Substitutions in a minibinder directed at Escherichia coli YdiL

A helical histidine, flanked by nonpolar side chains, marked the binding site on the target, the uncharacterized Escherichia coli protein YdiL. All structures and binding outcomes described here were predicted by computation, and none was measured.

Target sequence: MNAYELQALRHIFAMTIDECATWIAQTGDSESWRQWENGKCAIPDRVVEQLLAMRQQRKKHLHAIIEKINNRIGNNTMRFFPDLTAFQRVYPDGNFIDWKIYQSVAAELYAHDLERLC

Starting 74-residue minibinder: SELERELEEVKQDIVDLKEFYARKFAEEAAEEKRTGGNGPGMRFLSYELQDGLDHLEEEKADLERRIAEEEAAQ

In silico complex, binder last:
Amino acid sequence: MNAYELQALRHIFAMTIDECATWIAQTGDSESWRQWENGKCAIPDRVVEQLLAMRQQRKKHLHAIIEKINNRIGNNTMRFFPDLTAFQRVYPDGNFIDWKIYQSVAAELYAHDLERLC
Amino acid sequence: SELERELEEVKQDIVDLKEFYARKFAEEAAEEKRTGGNGPGMRFLSYELQDGLDHLEEEKADLERRIAEEEAAQ
């Protein structure tokens, strides 16, 4: 994973650098994250592994919902939770990362005219 | 009536949704057993199912109310 791919994934998950430092790197060190995105420092393997796991989960759930839609199951509407509190009211076991993955899938499906958001 | 037809379609949609996610849960369980994994896959499938059911059950309840109102007005 290079600096551009790191930045692209952060944009895909709609996360700030501060949020990434907190929830992905788990250090709170936003300056280190900036240095990784600027190509000044190597990205730690543990951060790469976490991001690839998030990307894989996103891909899996996106494909499952597209398959559901292609089989004409359901009403093509998906909830879009604007903040973590809203997400956790419906899914109490969901964490910040779960919310960003869920929100990213919903946004992608809307962008492709596959789901309406509510 | 048109509302009654719509209601039967929603009931079938609920059945179809449950059957679809039952297959997805089975696939995820097999994946977890094969890999010894404990990833968030089951949790995400449960979110997807719950979201779909909440929408369809709400639509079903709305249709049931509208049918009852129609019958009361006759």

Binder helix 1 lay against target Glu67, Lys68 and the loop residue Ile73. Helix 2 crossed the histidine, target His61, and extended to the strand carrying target Arg79. The starting design was the first running best.

Trial 1. With Phe44 to Thr in place on binder helix 2, predicted binding was far weaker than for the running best. The phenyl ring had rested against target His61, Asp98 and Ile101, whereas the variant could not be placed reliably on the target. Threonine was probably too short to span this patch.

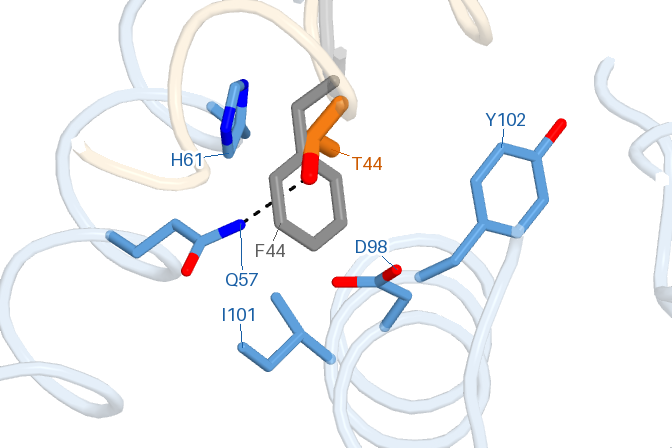
Binder Phe44 to Thr, with the old side chain in gray, the new one in orange, and target residues including His61, Asp98 and Ile101 in blue. Throughout, dashed lines are the polar contacts of just the one model drawn; the text follows the consensus of the predictions, so the two can differ.

Trial 2. All told, the Asp13 to Asn variant was predicted to bind far more strongly. On helix 1, aspartate had made no lasting target contact. Asparagine lay against target Gly74 and hydrogen-bonded to its backbone, and binder Leu56 also reached that glycine. An amide can donate a hydrogen bond where a carboxylate cannot, which may explain its fit to this loop. The substitution was carried forward.

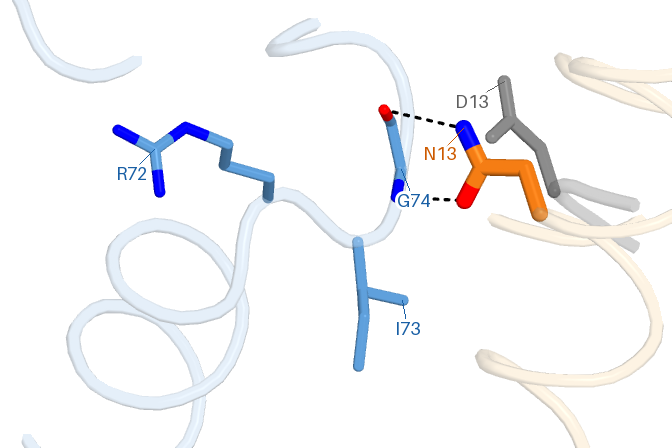
Binder Asp13 to Asn, with target Arg72, Ile73 and Gly74.

Trial 3. The computed consequence of Gly41 to Thr, on helix 2, was a loss of binding. Glycine had only grazed target Gln57 and His61, while threonine hydrogen-bonded to Gln57 through both backbone and side chain. However, binder Pro40 lost contact with target Gln57, and binder Gln50 with target Tyr91, suggesting that the added bulk shifted the helix. Glycine was retained.

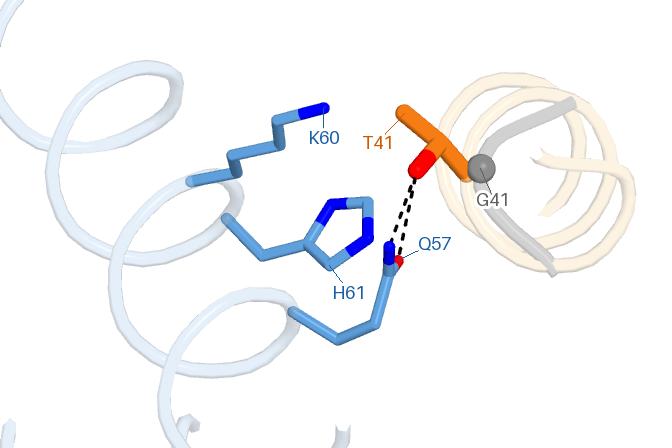
Binder Gly41 to Thr, with target Gln57, Lys60 and His61.

Trial 4. The Arg43 to Lys mutant was expected to bind about as well as the running best. This helix 2 position kept its salt bridge to target Asp98 but no longer touched target Asp93. Positive charge seemed to be the feature that mattered, and arginine stayed.

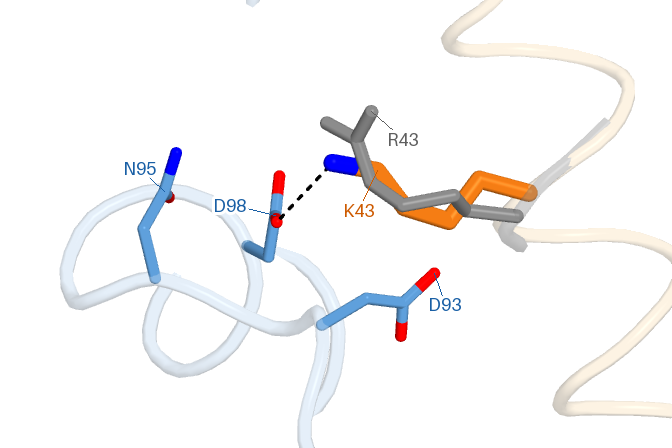
Binder Arg43 to Lys, with target Asp93, Asn95 and Asp98.

Trial 5. Phe44 to Ser amounted to a downgrade in predicted binding and was discarded. Serine touched and hydrogen-bonded to target His61 but gave up the ring's contacts with Asp98 and Ile101. Binder Asp51 also lost its bond to the backbone of target Arg79. As with threonine, a small side chain apparently covered too little surface.

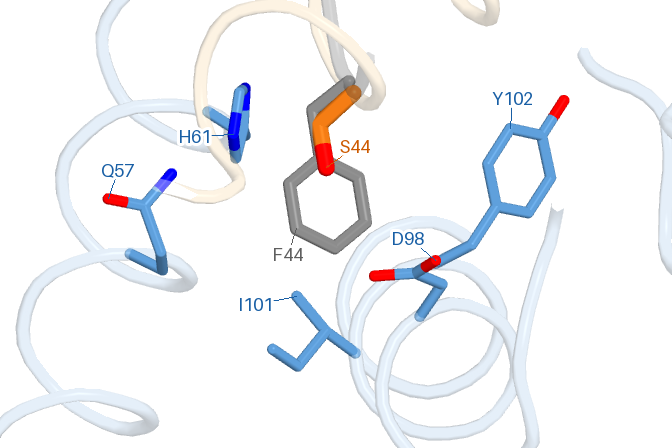
Binder Phe44 to Ser, with target His61, Asp98 and Ile101.

Trial 6. The net result of Phe44 to Leu was improved predicted binding, and the variant became the running best. Leucine preserved the contacts with target His61, Asp98 and Ile101, while binder Phe20 and Lys24 gained contact with target Ala64. Leucine may have been large enough to cover the patch yet compact enough to let helix 1 settle closer.

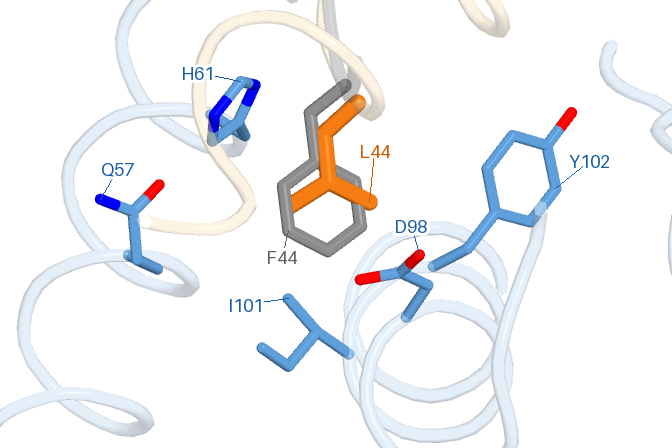
Binder Phe44 to Leu, with target His61, Asp98 and Ile101.

Trial 7. With Phe20 to Trp in place on helix 1, modelled binding was weaker than for the running best. Both rings met target Ala64, Glu67, Lys68 and Ile73, but other contacts shifted: binder Lys24 left target Ala64, and binder Tyr47 lost its hydrogen bond to the backbone of target Gly94. The larger indole perhaps displaced the binder, and phenylalanine was kept.

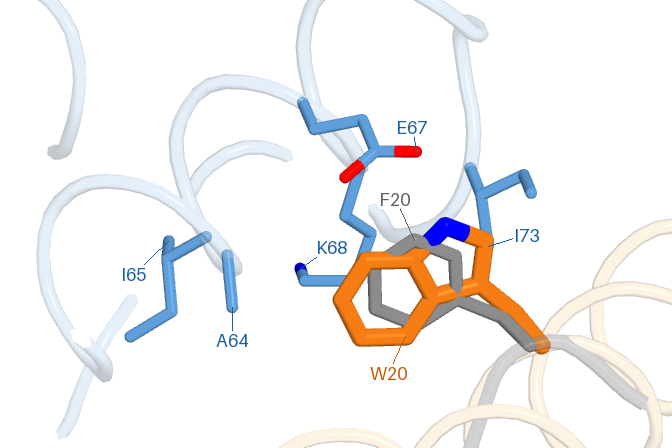
Binder Phe20 to Trp, with target Ala64, Glu67, Lys68 and Ile73.

Trial 8. Overall, the Asp51 to Asn variant was predicted to bind much as before and was not adopted. This helix 2 residue lost its packing and salt bridge with target Arg79, kept its bond to that residue's backbone, and added one to the backbone of target Thr77. A new salt bridge from binder Glu58 to Arg79 may have compensated.

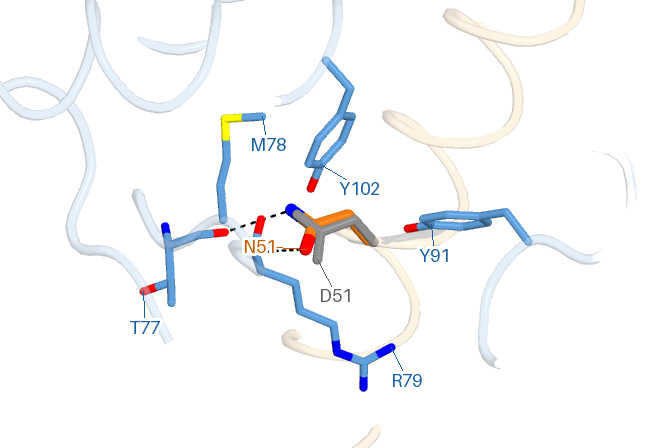
Binder Asp51 to Asn, with target Thr77, Met78 and Arg79.

Trial 9. Leu44 to His made little difference to predicted complex formation, so leucine remained. Histidine also spanned target His61, Asp98 and Ile101 and added a hydrogen bond to Asp98, although binder Leu45 and Tyr47 lost contacts. Polarity appeared tolerable here when the side chain was large enough.

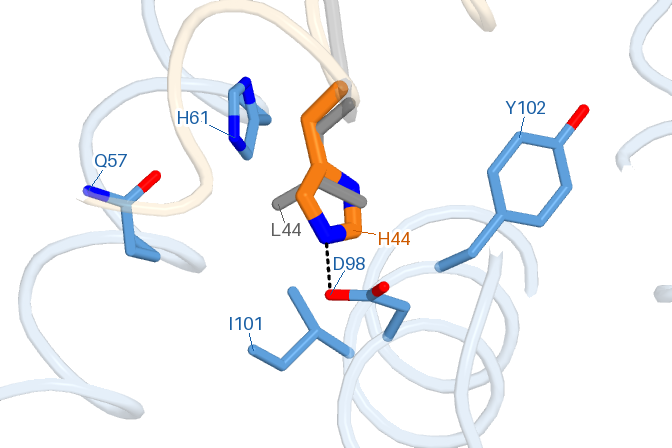
Binder Leu44 to His, with target His61, Asp98 and Ile101.

Trial 10. The Leu17 to Gln mutant was expected to bind less tightly than the running best and was set aside. Both side chains reached from helix 1 to target Ile73, but a polar amide was probably a poorer partner for that hydrocarbon surface. Packing between binder Asn13 and target Gly74 also disappeared.

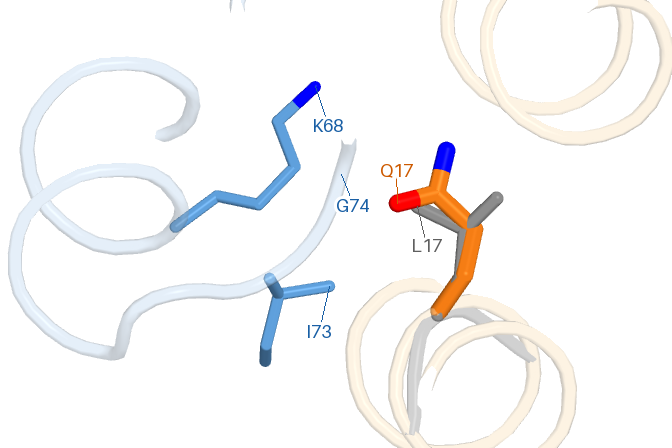
Binder Leu17 to Gln, with target Lys68, Ile73 and Gly74.

Trial 11. Gln50 to Phe, on helix 2, represented a step down in computed binding and was dropped. Glutamine had lain against target Tyr91, which phenylalanine only brushed, and binder Tyr47 no longer packed against target Asp93. A wholly nonpolar ring may have been ill suited to a position that offered it so little contact.

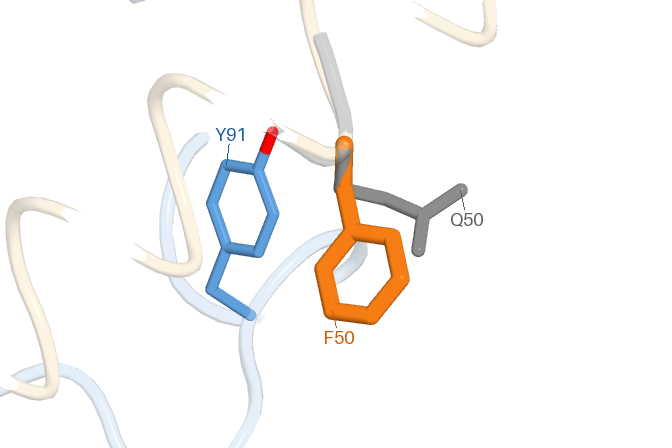
Binder Gln50 to Phe, with target Tyr91.

Trial 12. On balance, Gln50 to Tyr left predicted binding essentially unaffected, and glutamine stayed. Tyrosine likewise gave up close contact with target Tyr91, while binder Tyr47 switched its hydrogen bond from target Asp93 to Asp98. The hydroxyl may have made this ring more tolerable than phenylalanine, though its direct contacts did not explain the difference.

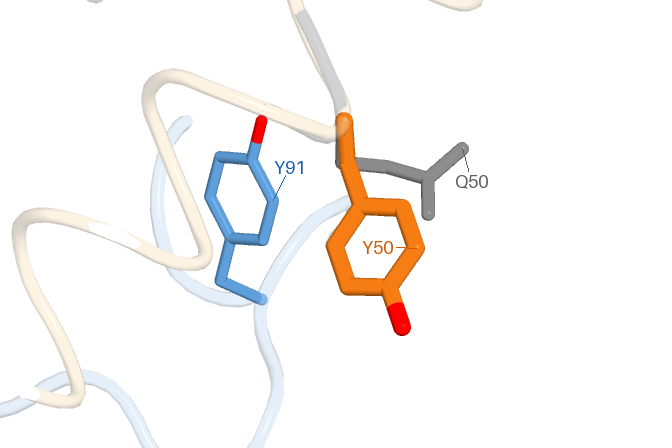
Binder Gln50 to Tyr, with target Tyr91.

Trial 13. With His55 to Ser in place on helix 2, predicted binding was about the same as for the running best. Histidine had rested on target Asn75, Thr77 and Cys118, whereas serine hydrogen-bonded to the first two. The polar bonds seemingly offset the lost packing, and histidine was retained.

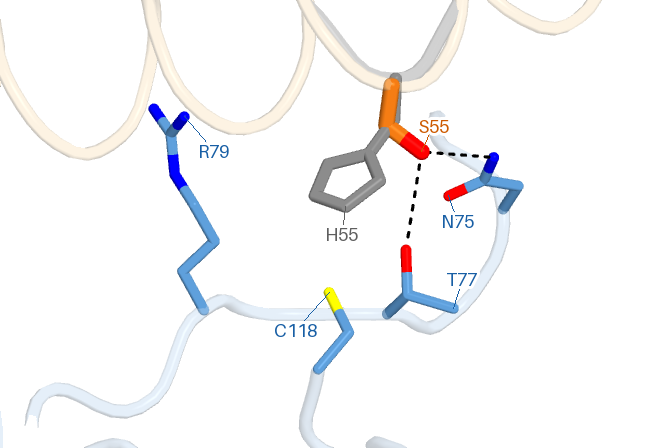
Binder His55 to Ser, with target Asn75, Thr77 and Cys118.

Trial 14. All told, the Gln50 to His variant had roughly unchanged modelled affinity and was not carried forward. Histidine maintained the contact with target Tyr91 and added hydrogen bonds to it and to target Arg79. Those gains may have been cancelled by losses elsewhere, including the contacts of binder Tyr47 with target Asp93.

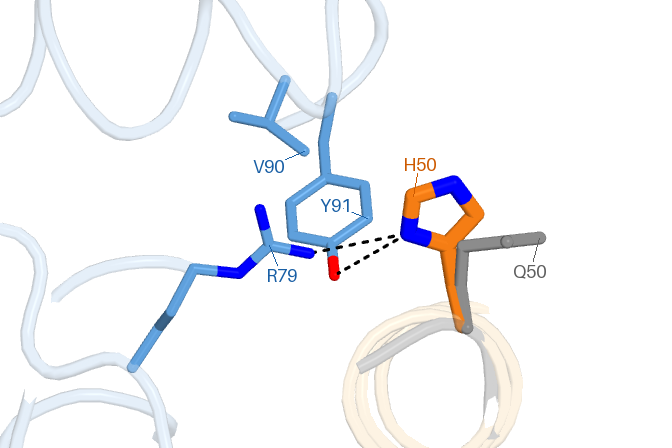
Binder Gln50 to His, with target Arg79, Val90 and Tyr91.

Trial 15. The predicted consequence of Asn13 to Gln was a loss of affinity, so asparagine remained. Glutamine still bonded to the backbone of target Gly74 and added a bond to that of Arg72, but it leaned on Ile73 instead of Gly74. Binder Leu56 also parted from Gly74, suggesting that the extra methylene disturbed the fit against the loop.

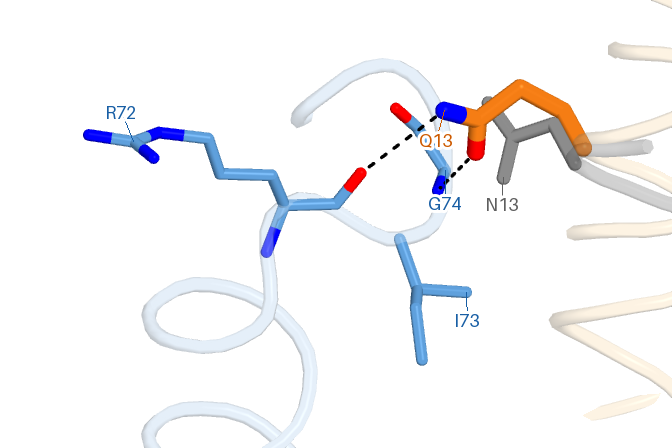
Binder Asn13 to Gln, with target Arg72, Ile73 and Gly74.

Trial 16. The Glu48 to Phe mutant was expected to bind slightly more tightly than the running best and was adopted. On helix 2, glutamate had touched target His61 and Ile65 and hydrogen-bonded to His61. Phenylalanine touched both and also reached target Met78, Tyr102 and Val105, a largely nonpolar pocket that plausibly suited a ring better than a charge. Losing the hydrogen bond and contacts elsewhere, such as binder Tyr21 with target Lys68, may have limited the gain.

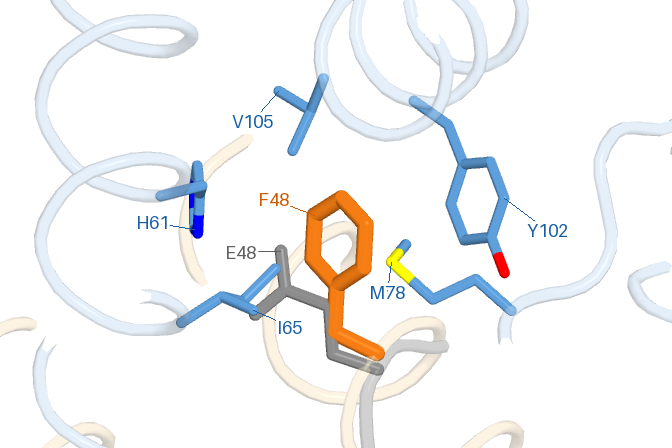
Binder Glu48 to Phe, with target His61, Ile65, Met78, Tyr102 and Val105.

The overall best design combined Asp13 to Asn, Phe44 to Leu and Glu48 to Phe. It was predicted to bind far better than the starting design, and its interface was modelled with confidence.

Final sequence: SELERELEEVKQNIVDLKEFYARKFAEEAAEEKRTGGNGPGMRLLSYFLQDGLDHLEEEKADLERRIAEEEAAQ

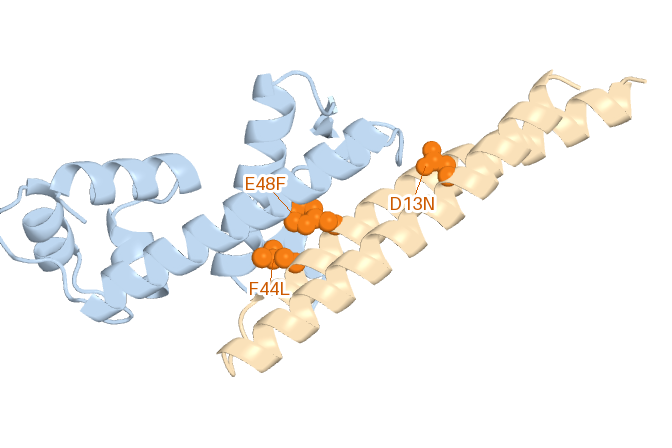
The whole final complex, with the target in pale blue, the binder in pale orange, and binder Asn13, Leu44 and Phe48 as orange spheres.

On binder helix 1, the predictions favored a short amide at position 13 for the backbone of target Gly74, with nonpolar Leu17 and Phe20 against target Ile73. On helix 2, they favored a medium-sized residue at 44, leucine or histidine, spanning target His61, Asp98 and Ile101, and slightly preferred phenylalanine at 48 for the adjoining pocket. Binder Tyr47, never varied, made extensive contacts around target Tyr91. Either positive residue served at 43, and positions 50, 51 and 55 accepted the polar alternatives tried. The predictions disfavored small polar residues at 44, added bulk at 20 or 41, glutamine at 17, phenylalanine at 50, and a negative charge or longer amide at 13.